An aspartate sits on a helix of the DUF4351 domain-containing protein from Chamaesiphon, with a second aspartate one turn before it and an isoleucine one turn after. This meeting of acid and hydrocarbon is part of the site our nanobody is modelled to cover.

The target sequence is: MFWIFRTLSVDLAKLIQPVKFGNLTRDEVDLMLGIELQQTRVYQDAKADGEQILVLKQLTRKLGNITTEIRSRVNSLTIDRLESLGEDLLDFTQMSDLLAWLDAH

The starting nanobody is: QVQLVESGGGLVQAGGSLRLSCGASGTSSILNDMGWYRQASGKQRELVASIRASGTTYYADSVKGRFTISRDNAKNTVYLQMNSLKPEDTAVYYCKAKEVYEDGIVDYWGQGTQVTVSS

Predicted complex (target, then binder):
């Protein structure tokens, strides 16, 4: 189940309760679509933030304190690269492993 | 300790252009997200555009094709180029930034800059 659709499905069930489904104006439909798009963006932002926090916590636990420079490099990763780092960091044993990874990606 | 300072607002005729700037001070790290919200009188604050440190951008539908967001990560500065301005773009524009740490998220807001578009 898509977590985006689960959230939207709960809200849609409330909105389509028996009295209101046939009565939506064009403006009300446009508002609902705008709310859904914002919730999708908000969800994607929250997901990216949670992944970043987790990766930073794991790097700190494995390698020690992360400098401001290294945190900036991690903060600049695309989501796909951040997720790859989350998998590959399991094999890191020293800070130079992270630096080599960042240089390659 | 991080402070956001907006500039570039003002009065402009419909069809005109403005460029907003927002600089962050008090940090040497690259902020995760930077962006612009606006609030017209009597309305809710709304997202206009945002940009991640990676360069990924987002735009509200009402501004797509007219506004362009960009950032300079070395200066921790975000820009909003506003073209083809309409009276409905009149609002206070707020800079927002976000910084992600291993123990949480910190949001920063500017004080806002007025944009007034006259017809």
């Amino acid at each position: 189940m898509f977590w985006i659709f689960r959230t939207l499905s709960v809200d849609l069930a409330k909105l389509i309760q028996p009295v209101k489904f046939g009565n939506l104006t064009r403006d009300e439909v446009d508002l609902m679509l705008g709310i859904e798009l914002q919730q999708t963006r908000v969800y994607q932002d929250a997901k990216a933030d949670g992944e970043q926090i987790l990766v930073l916590k794991q790097l700190t636990r494995k390698l020690g304190n992360i400098t401001t420079e290294i945190r900036s490099r991690v903060n600049s990763l695309t989501i796909d690269r951040l997720e790859s780092l989350g998998e590959d960091l399991l094999d890191f044993t020293q800070m130079s492993d992270l630096l080599a990874w960042l240089d390659a990606h | 300790q991080v402070q956001l300072v907006e500039s570039g607002g003002g009065l402009v005729q419909a069809g005109g252009s403005l460029r907003l700037s927002c600089g962050a001070s008090g940090t040497s790290s690259i902020l995760n997200d930077m962006g612009w919200y606006r609030q017209a009188s009597g309305k809710q604050r709304e997202l206009v555009a945002s940009i991640r440190a990676s360069g990924t951008t987002y735009y509200a539908d009402s501004v797509k094709g007219r506004f362009t967001i960009s950032r300079d990560n070395a200066k921790n500065t975000v820009y909003l180029q506003m073209n083809s301005l309409k009276p409905e773009d009149t609002a206070v524009y707020y800079c927002k930034a976000k910084e992600v740490y291993e123990d949480g998220i910190v949001d920063y807001w500017g004080q806002g800059t007025q944009v007034t578009v006259s017809s």

Every structure and binding effect here comes from computation, not measurement. Residues are numbered sequentially along each chain, not by an antibody scheme. Each round changes the template, meaning the best nanobody so far, and is compared with it.

## Round 1: Histidine at 98

Q: What does K to H at position 98, in CDR3, do?

A: The change is predicted to be deleterious. The lysine lies against target D49 and forms a salt bridge with it, while histidine offers only a hydrogen bond. A shorter, mostly uncharged side chain is probably a poorer partner for that acid.

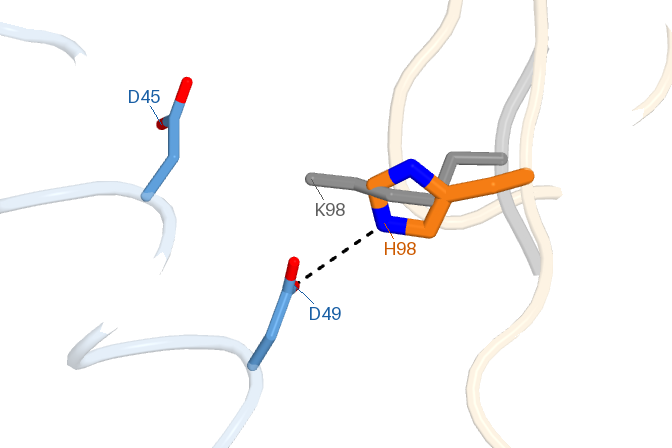
K to H at position 98, with the old side chain in gray, the new in orange, and target D45 and D49 in blue. The close-ups each come from a single predicted structure, whose polar contacts are dashed; the discussion ignores those that don't recur across predictions.

## Round 2: Positions 29 and 98

Q: How about S to D at position 29, in CDR1, with K to I at position 98?

A: The pair is predicted to be strongly deleterious. The serine only grazed target T68, R71 and S72, the lysine paired with D49, and now the nanobody cannot be placed reliably. The lost salt bridge is a plausible cause, but this round cannot separate the changes.

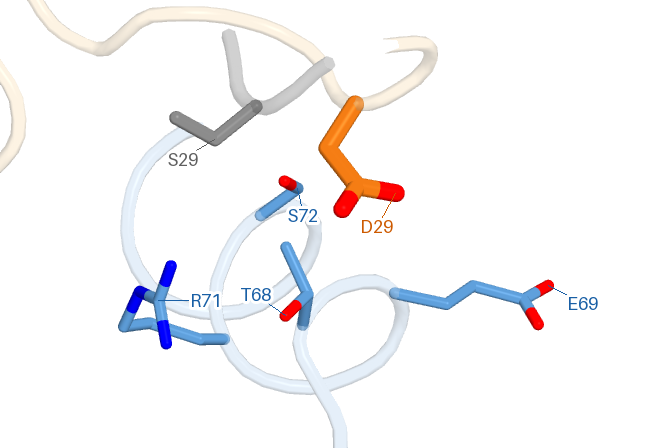
S to D at position 29, near target T68, E69, R71 and S72.

## Round 3: Glycine at 98

Q: What follows from K to G at position 98?

A: A strongly deleterious effect is predicted. Glycine has no side chain to reach target D49, and no trustworthy binding arrangement emerges. The order of lysine, histidine, then glycine suggests that charge and reach matter here.

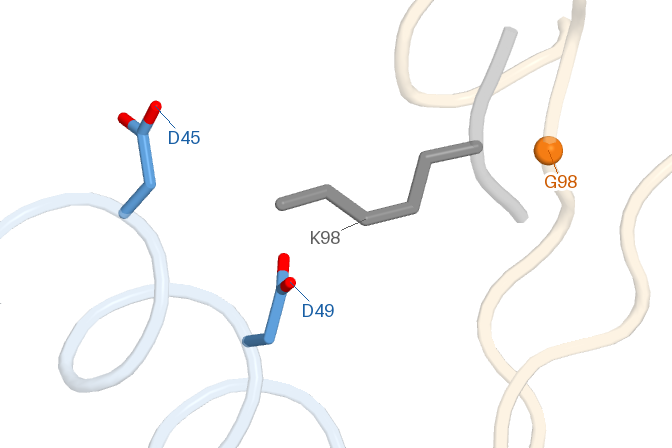
K to G at position 98, with target D45 and D49.

## Round 4: Threonine at 30

Q: Does I to T at position 30, in CDR1, matter?

A: It is predicted to be neutral, so isoleucine stays. Both residues rest on target S72 and make a backbone hydrogen bond to it. Threonine adds another to target N75, and binder N32 gains a bond to target Q52, without evident benefit.

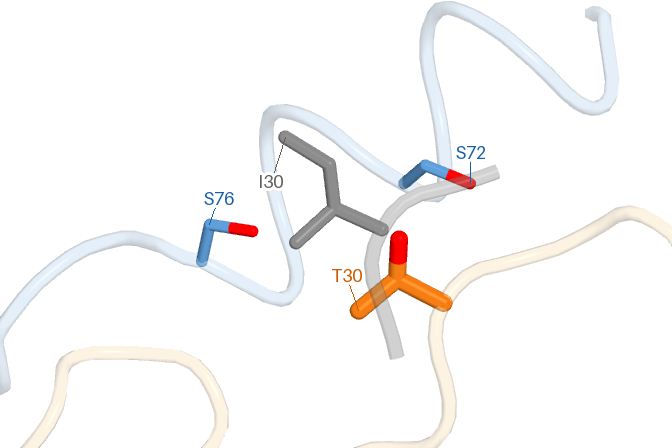
I to T at position 30, beside target S72 and S76.

## Round 5: Tyrosine at 105

Q: How does I to Y at position 105, in CDR3, fare?

A: Tyrosine is predicted to be deleterious. Isoleucine fits against target D49 and I53, whereas the ring only brushes D49. The likely cost is the lost hydrophobic contact, with nothing to replace it.

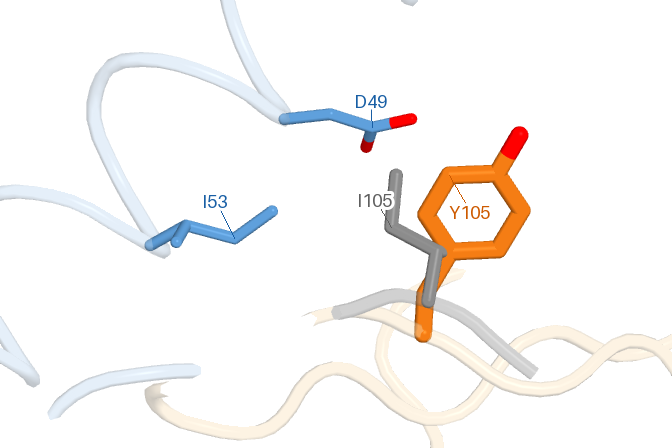
I to Y at position 105, with target D49 and I53.

## Round 6: Proline at 58

Q: What about Y to P at position 58, in CDR2?

A: This is predicted to be deleterious. Tyrosine lies against target R41, which proline hardly reaches. Aromatic rings suit arginine's flat charged group, so that loss may explain the result, though proline could also strain the backbone.

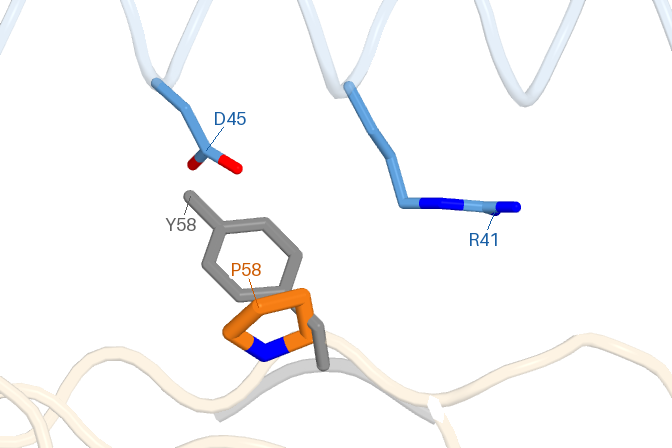
Y to P at position 58, with target R41 and D45.

## Round 7: Aspartate at 54

Q: What comes of S to D at position 54, in CDR2?

A: The prediction is neutral, and the template stands. Either residue sits against target T78, where a negative charge seems tolerated but finds no new partner.

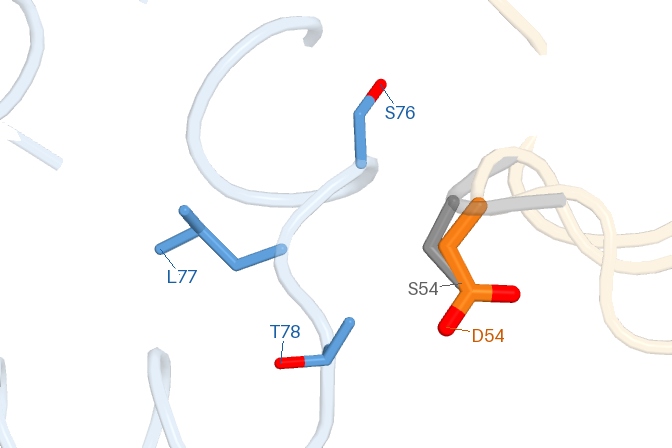
S to D at position 54, beside target S76, L77 and T78.

## Round 8: Alanine at 28

Q: And S to A at position 28, in CDR1?

A: It too is predicted to be neutral and is not kept. Serine skims target T68, and alanine skims T68 and S72, so the hydroxyl probably contributes little.

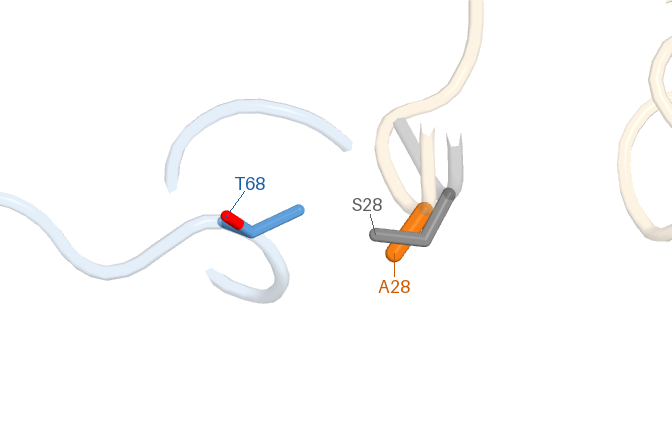
S to A at position 28, near target T68.

## Round 9: Glutamine at 33

Q: What does D to Q at position 33, in CDR1, do?

A: The change is predicted to be beneficial and joins the template. The aspartate held a negative charge close to target D45 and D49. Glutamine is uncharged and hydrogen bonds to D45, while binder V100 settles against target D49. Trading repulsion for a polar bond likely explains the gain.

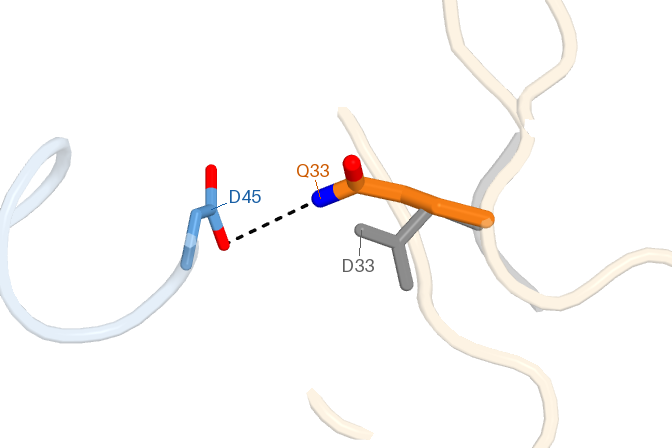
D to Q at position 33, with target D45.

## Round 10: Lysine at 29

Q: How does S to K at position 29 fare?

A: It is predicted to be deleterious. Where serine made only glancing contacts, lysine forms a salt bridge with target E69. However, binder I30 loses its backbone bond to target N75, and binder V100 leaves target D49. A new charge pair at the rim may disturb the fit elsewhere.

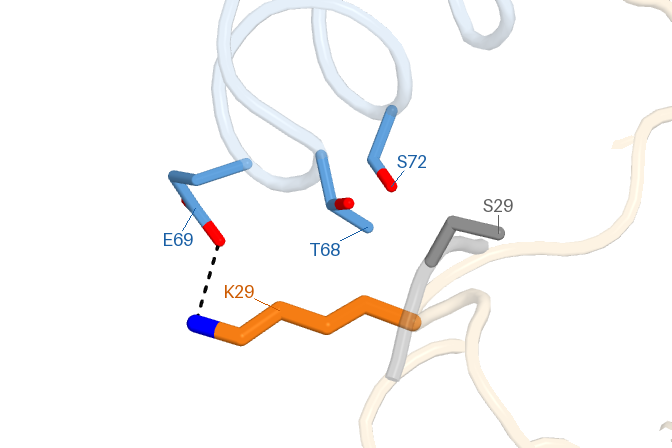
S to K at position 29, with target T68, E69 and S72.

## Round 11: Lysine at 105

Q: What happens with I to K at position 105?

A: The predicted effect is neutral, so isoleucine remains. Close contact with target D49 and I53 gives way to a salt bridge with D49. Unlike tyrosine, lysine seems to repay what it gives up.

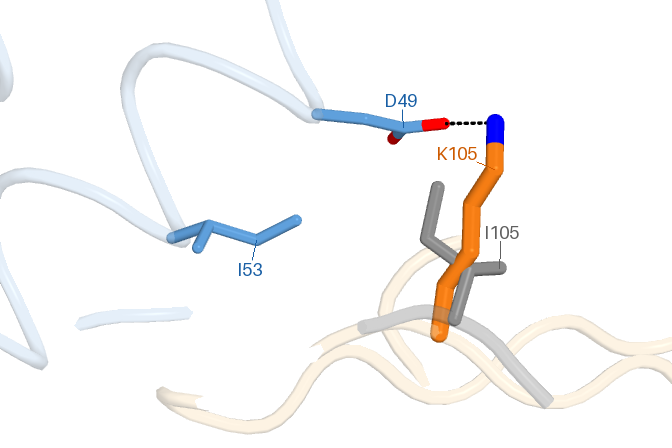
I to K at position 105, beside target D49 and I53.

## Round 12: Positions 30 and 100

Q: What about I to Y at position 30, with V to H at position 100 in CDR3?

A: Together they are predicted to be strongly deleterious. Tyrosine holds target S72 but loses the backbone bond to N75. Histidine keeps valine's contacts with target D49, Q52 and I53 and adds hydrogen bonds to the first two. These contacts do not explain so large a drop, and neither change can be blamed alone.

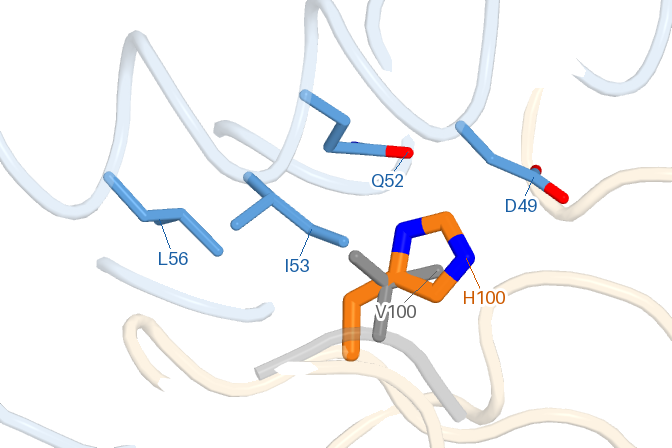
V to H at position 100, with target D49, Q52, I53 and L56.

## Round 13: Isoleucine at 104

Q: Does G to I at position 104, in CDR3, matter?

A: It is predicted to be neutral, and glycine stays. Glycine just reaches target I53, while isoleucine finds no lasting contact. Gains elsewhere, including a salt bridge from binder D103 to target K57, may offset the loss of CDR1's bonds to target N75.

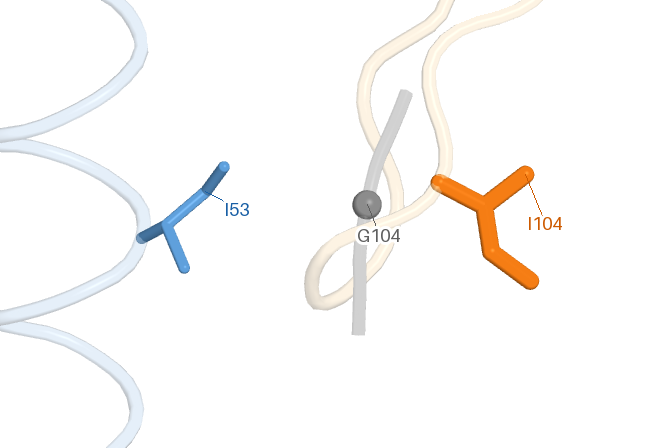
G to I at position 104, near target I53.

## Round 14: Threonine at 30 again

Q: What does I to T at position 30 do now that the template carries Q33?

A: This time it is predicted to be beneficial, and it is kept. Both residues touch target S72 and make backbone bonds to S72 and N75. The only new contact is binder A53 against target S76, which explains little. Since the same change was neutral in round 4, its value may depend on context.

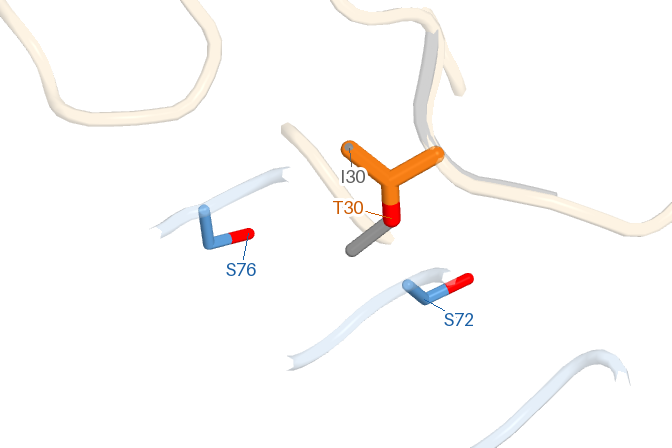
I to T at position 30, with the old binder laid onto the new pose beside target S72 and S76.

## Round 15: Positions 30 and 58

Q: What follows from T to V at position 30, with Y to D at position 58?

A: The combination is predicted to be deleterious. Valine preserves threonine's contacts. The new aspartate and binder D61 both form salt bridges with target R41, but framework L47 loses touch with it. That arginine may prefer aromatic and aliphatic neighbors, although losing the threonine could also be responsible.

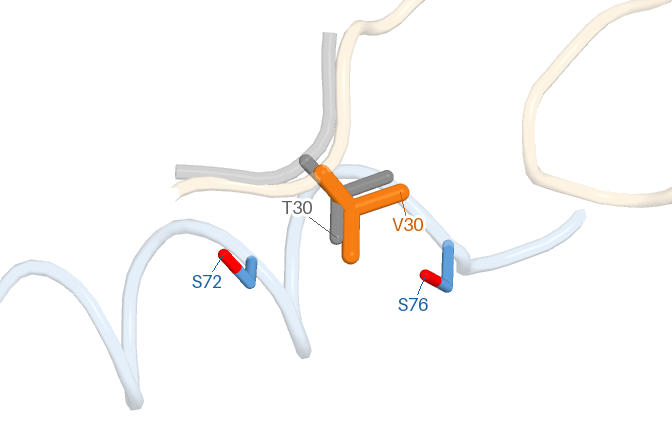
T to V at position 30, with target S72 and S76.

## Round 16: Phenylalanine at 29

Q: How does S to F at position 29 fare?

A: A neutral effect is predicted, leaving serine in place. The ring rests on target T68 and R71, which serine only grazed, but covering more of this polar edge apparently adds little.

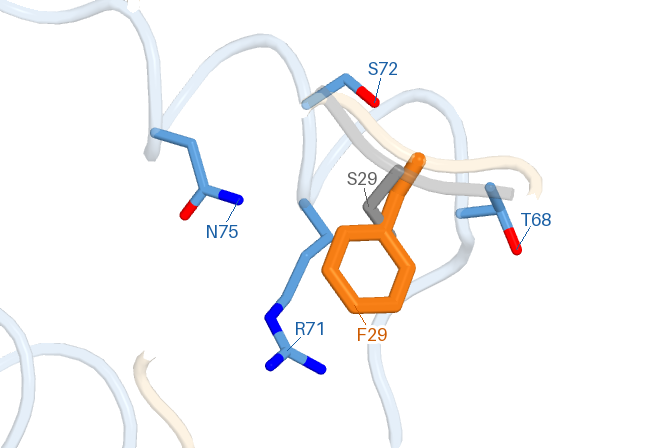
S to F at position 29, with target T68, R71, S72 and N75.

## Round 17: Glutamate at 107

Q: What comes of D to E at position 107, in CDR3?

A: This is predicted to be neutral and is not adopted. The charge is the same, and neither residue consistently meets the target.

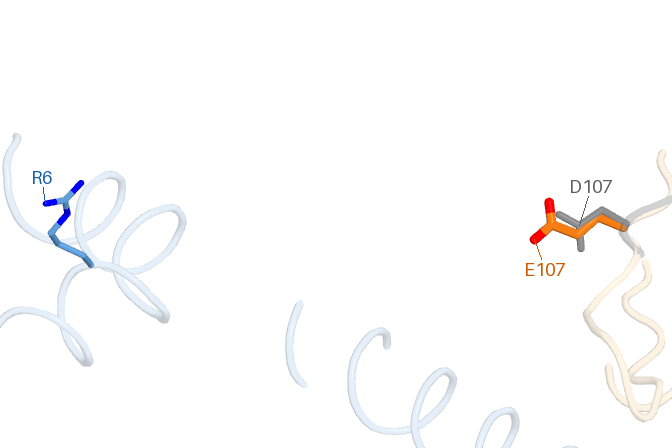
D to E at position 107, with target R6.

## Round 18: Positions 32 and 99

Q: What about N to S at position 32, in CDR1, with E to D at position 99, in CDR3?

A: The pair is predicted to be beneficial, and both enter the template. Asparagine bonded to target N75, while serine bonds to target Q52. Glutamate had no stable partner, while aspartate forms a salt bridge with target R71.

Binder S29, R52 and V100 gain hydrogen bonds to target S72, Q52 and N75, respectively, as binder T30 gives up some contact. The shorter side chains may let the loops reseat, but neither can be credited alone.

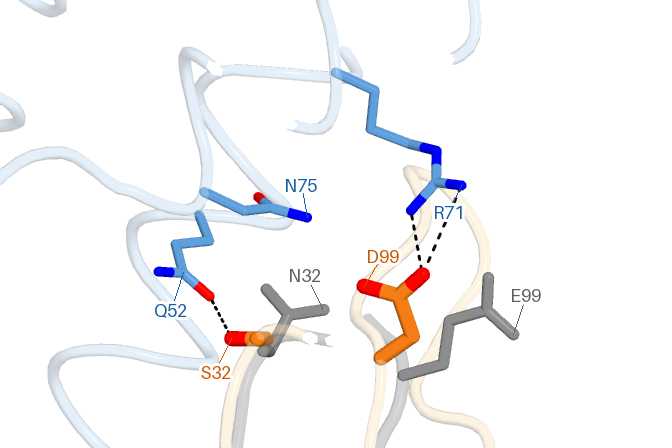
N to S at position 32 and E to D at position 99, with target Q52, R71 and N75.

## What this target wants

The best design carries T30, S32, Q33 and D99. It is predicted to be far better than the start, with a confidently modelled interface.

Its sequence is: QVQLVESGGGLVQAGGSLRLSCGASGTSSTLSQMGWYRQASGKQRELVASIRASGTTYYADSVKGRFTISRDNAKNTVYLQMNSLKPEDTAVYYCKAKDVYEDGIVDYWGQGTQVTVSS

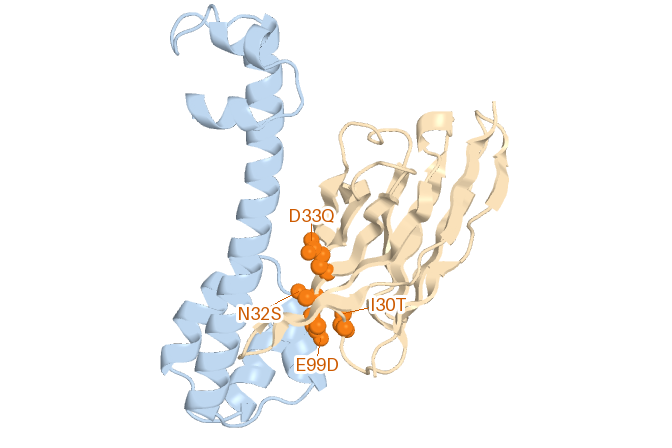
The whole final complex, with the target in pale blue, the binder in pale orange and side chains that differ from the start as orange spheres.

At target D45 and D49, the predictions favor positive or neutral polar partners: binder K98 and R52 supply salt bridges, and Q33 a hydrogen bond. Beside them, they favor compact aliphatic residues, with binder V100 on target Q52 and I53, and binder I105 on target D49, where lysine also serves.

Around target Q52, R71 and S72, the favored set is small and polar: binder T30 and S32, with the short acid D99. Target R41 is best served by binder Y58 and L47 among the designs tried.

The predictions argue against an acid at binder position 33, losing the lysine at 98, tyrosine at 105, proline at 58, lysine at 29, and rings at 30 and 100 together. Positions 28, 54, 104 and 107 tolerate the changes tried. A new salt bridge is no guarantee of better predicted binding, so weigh it against the contacts it displaces.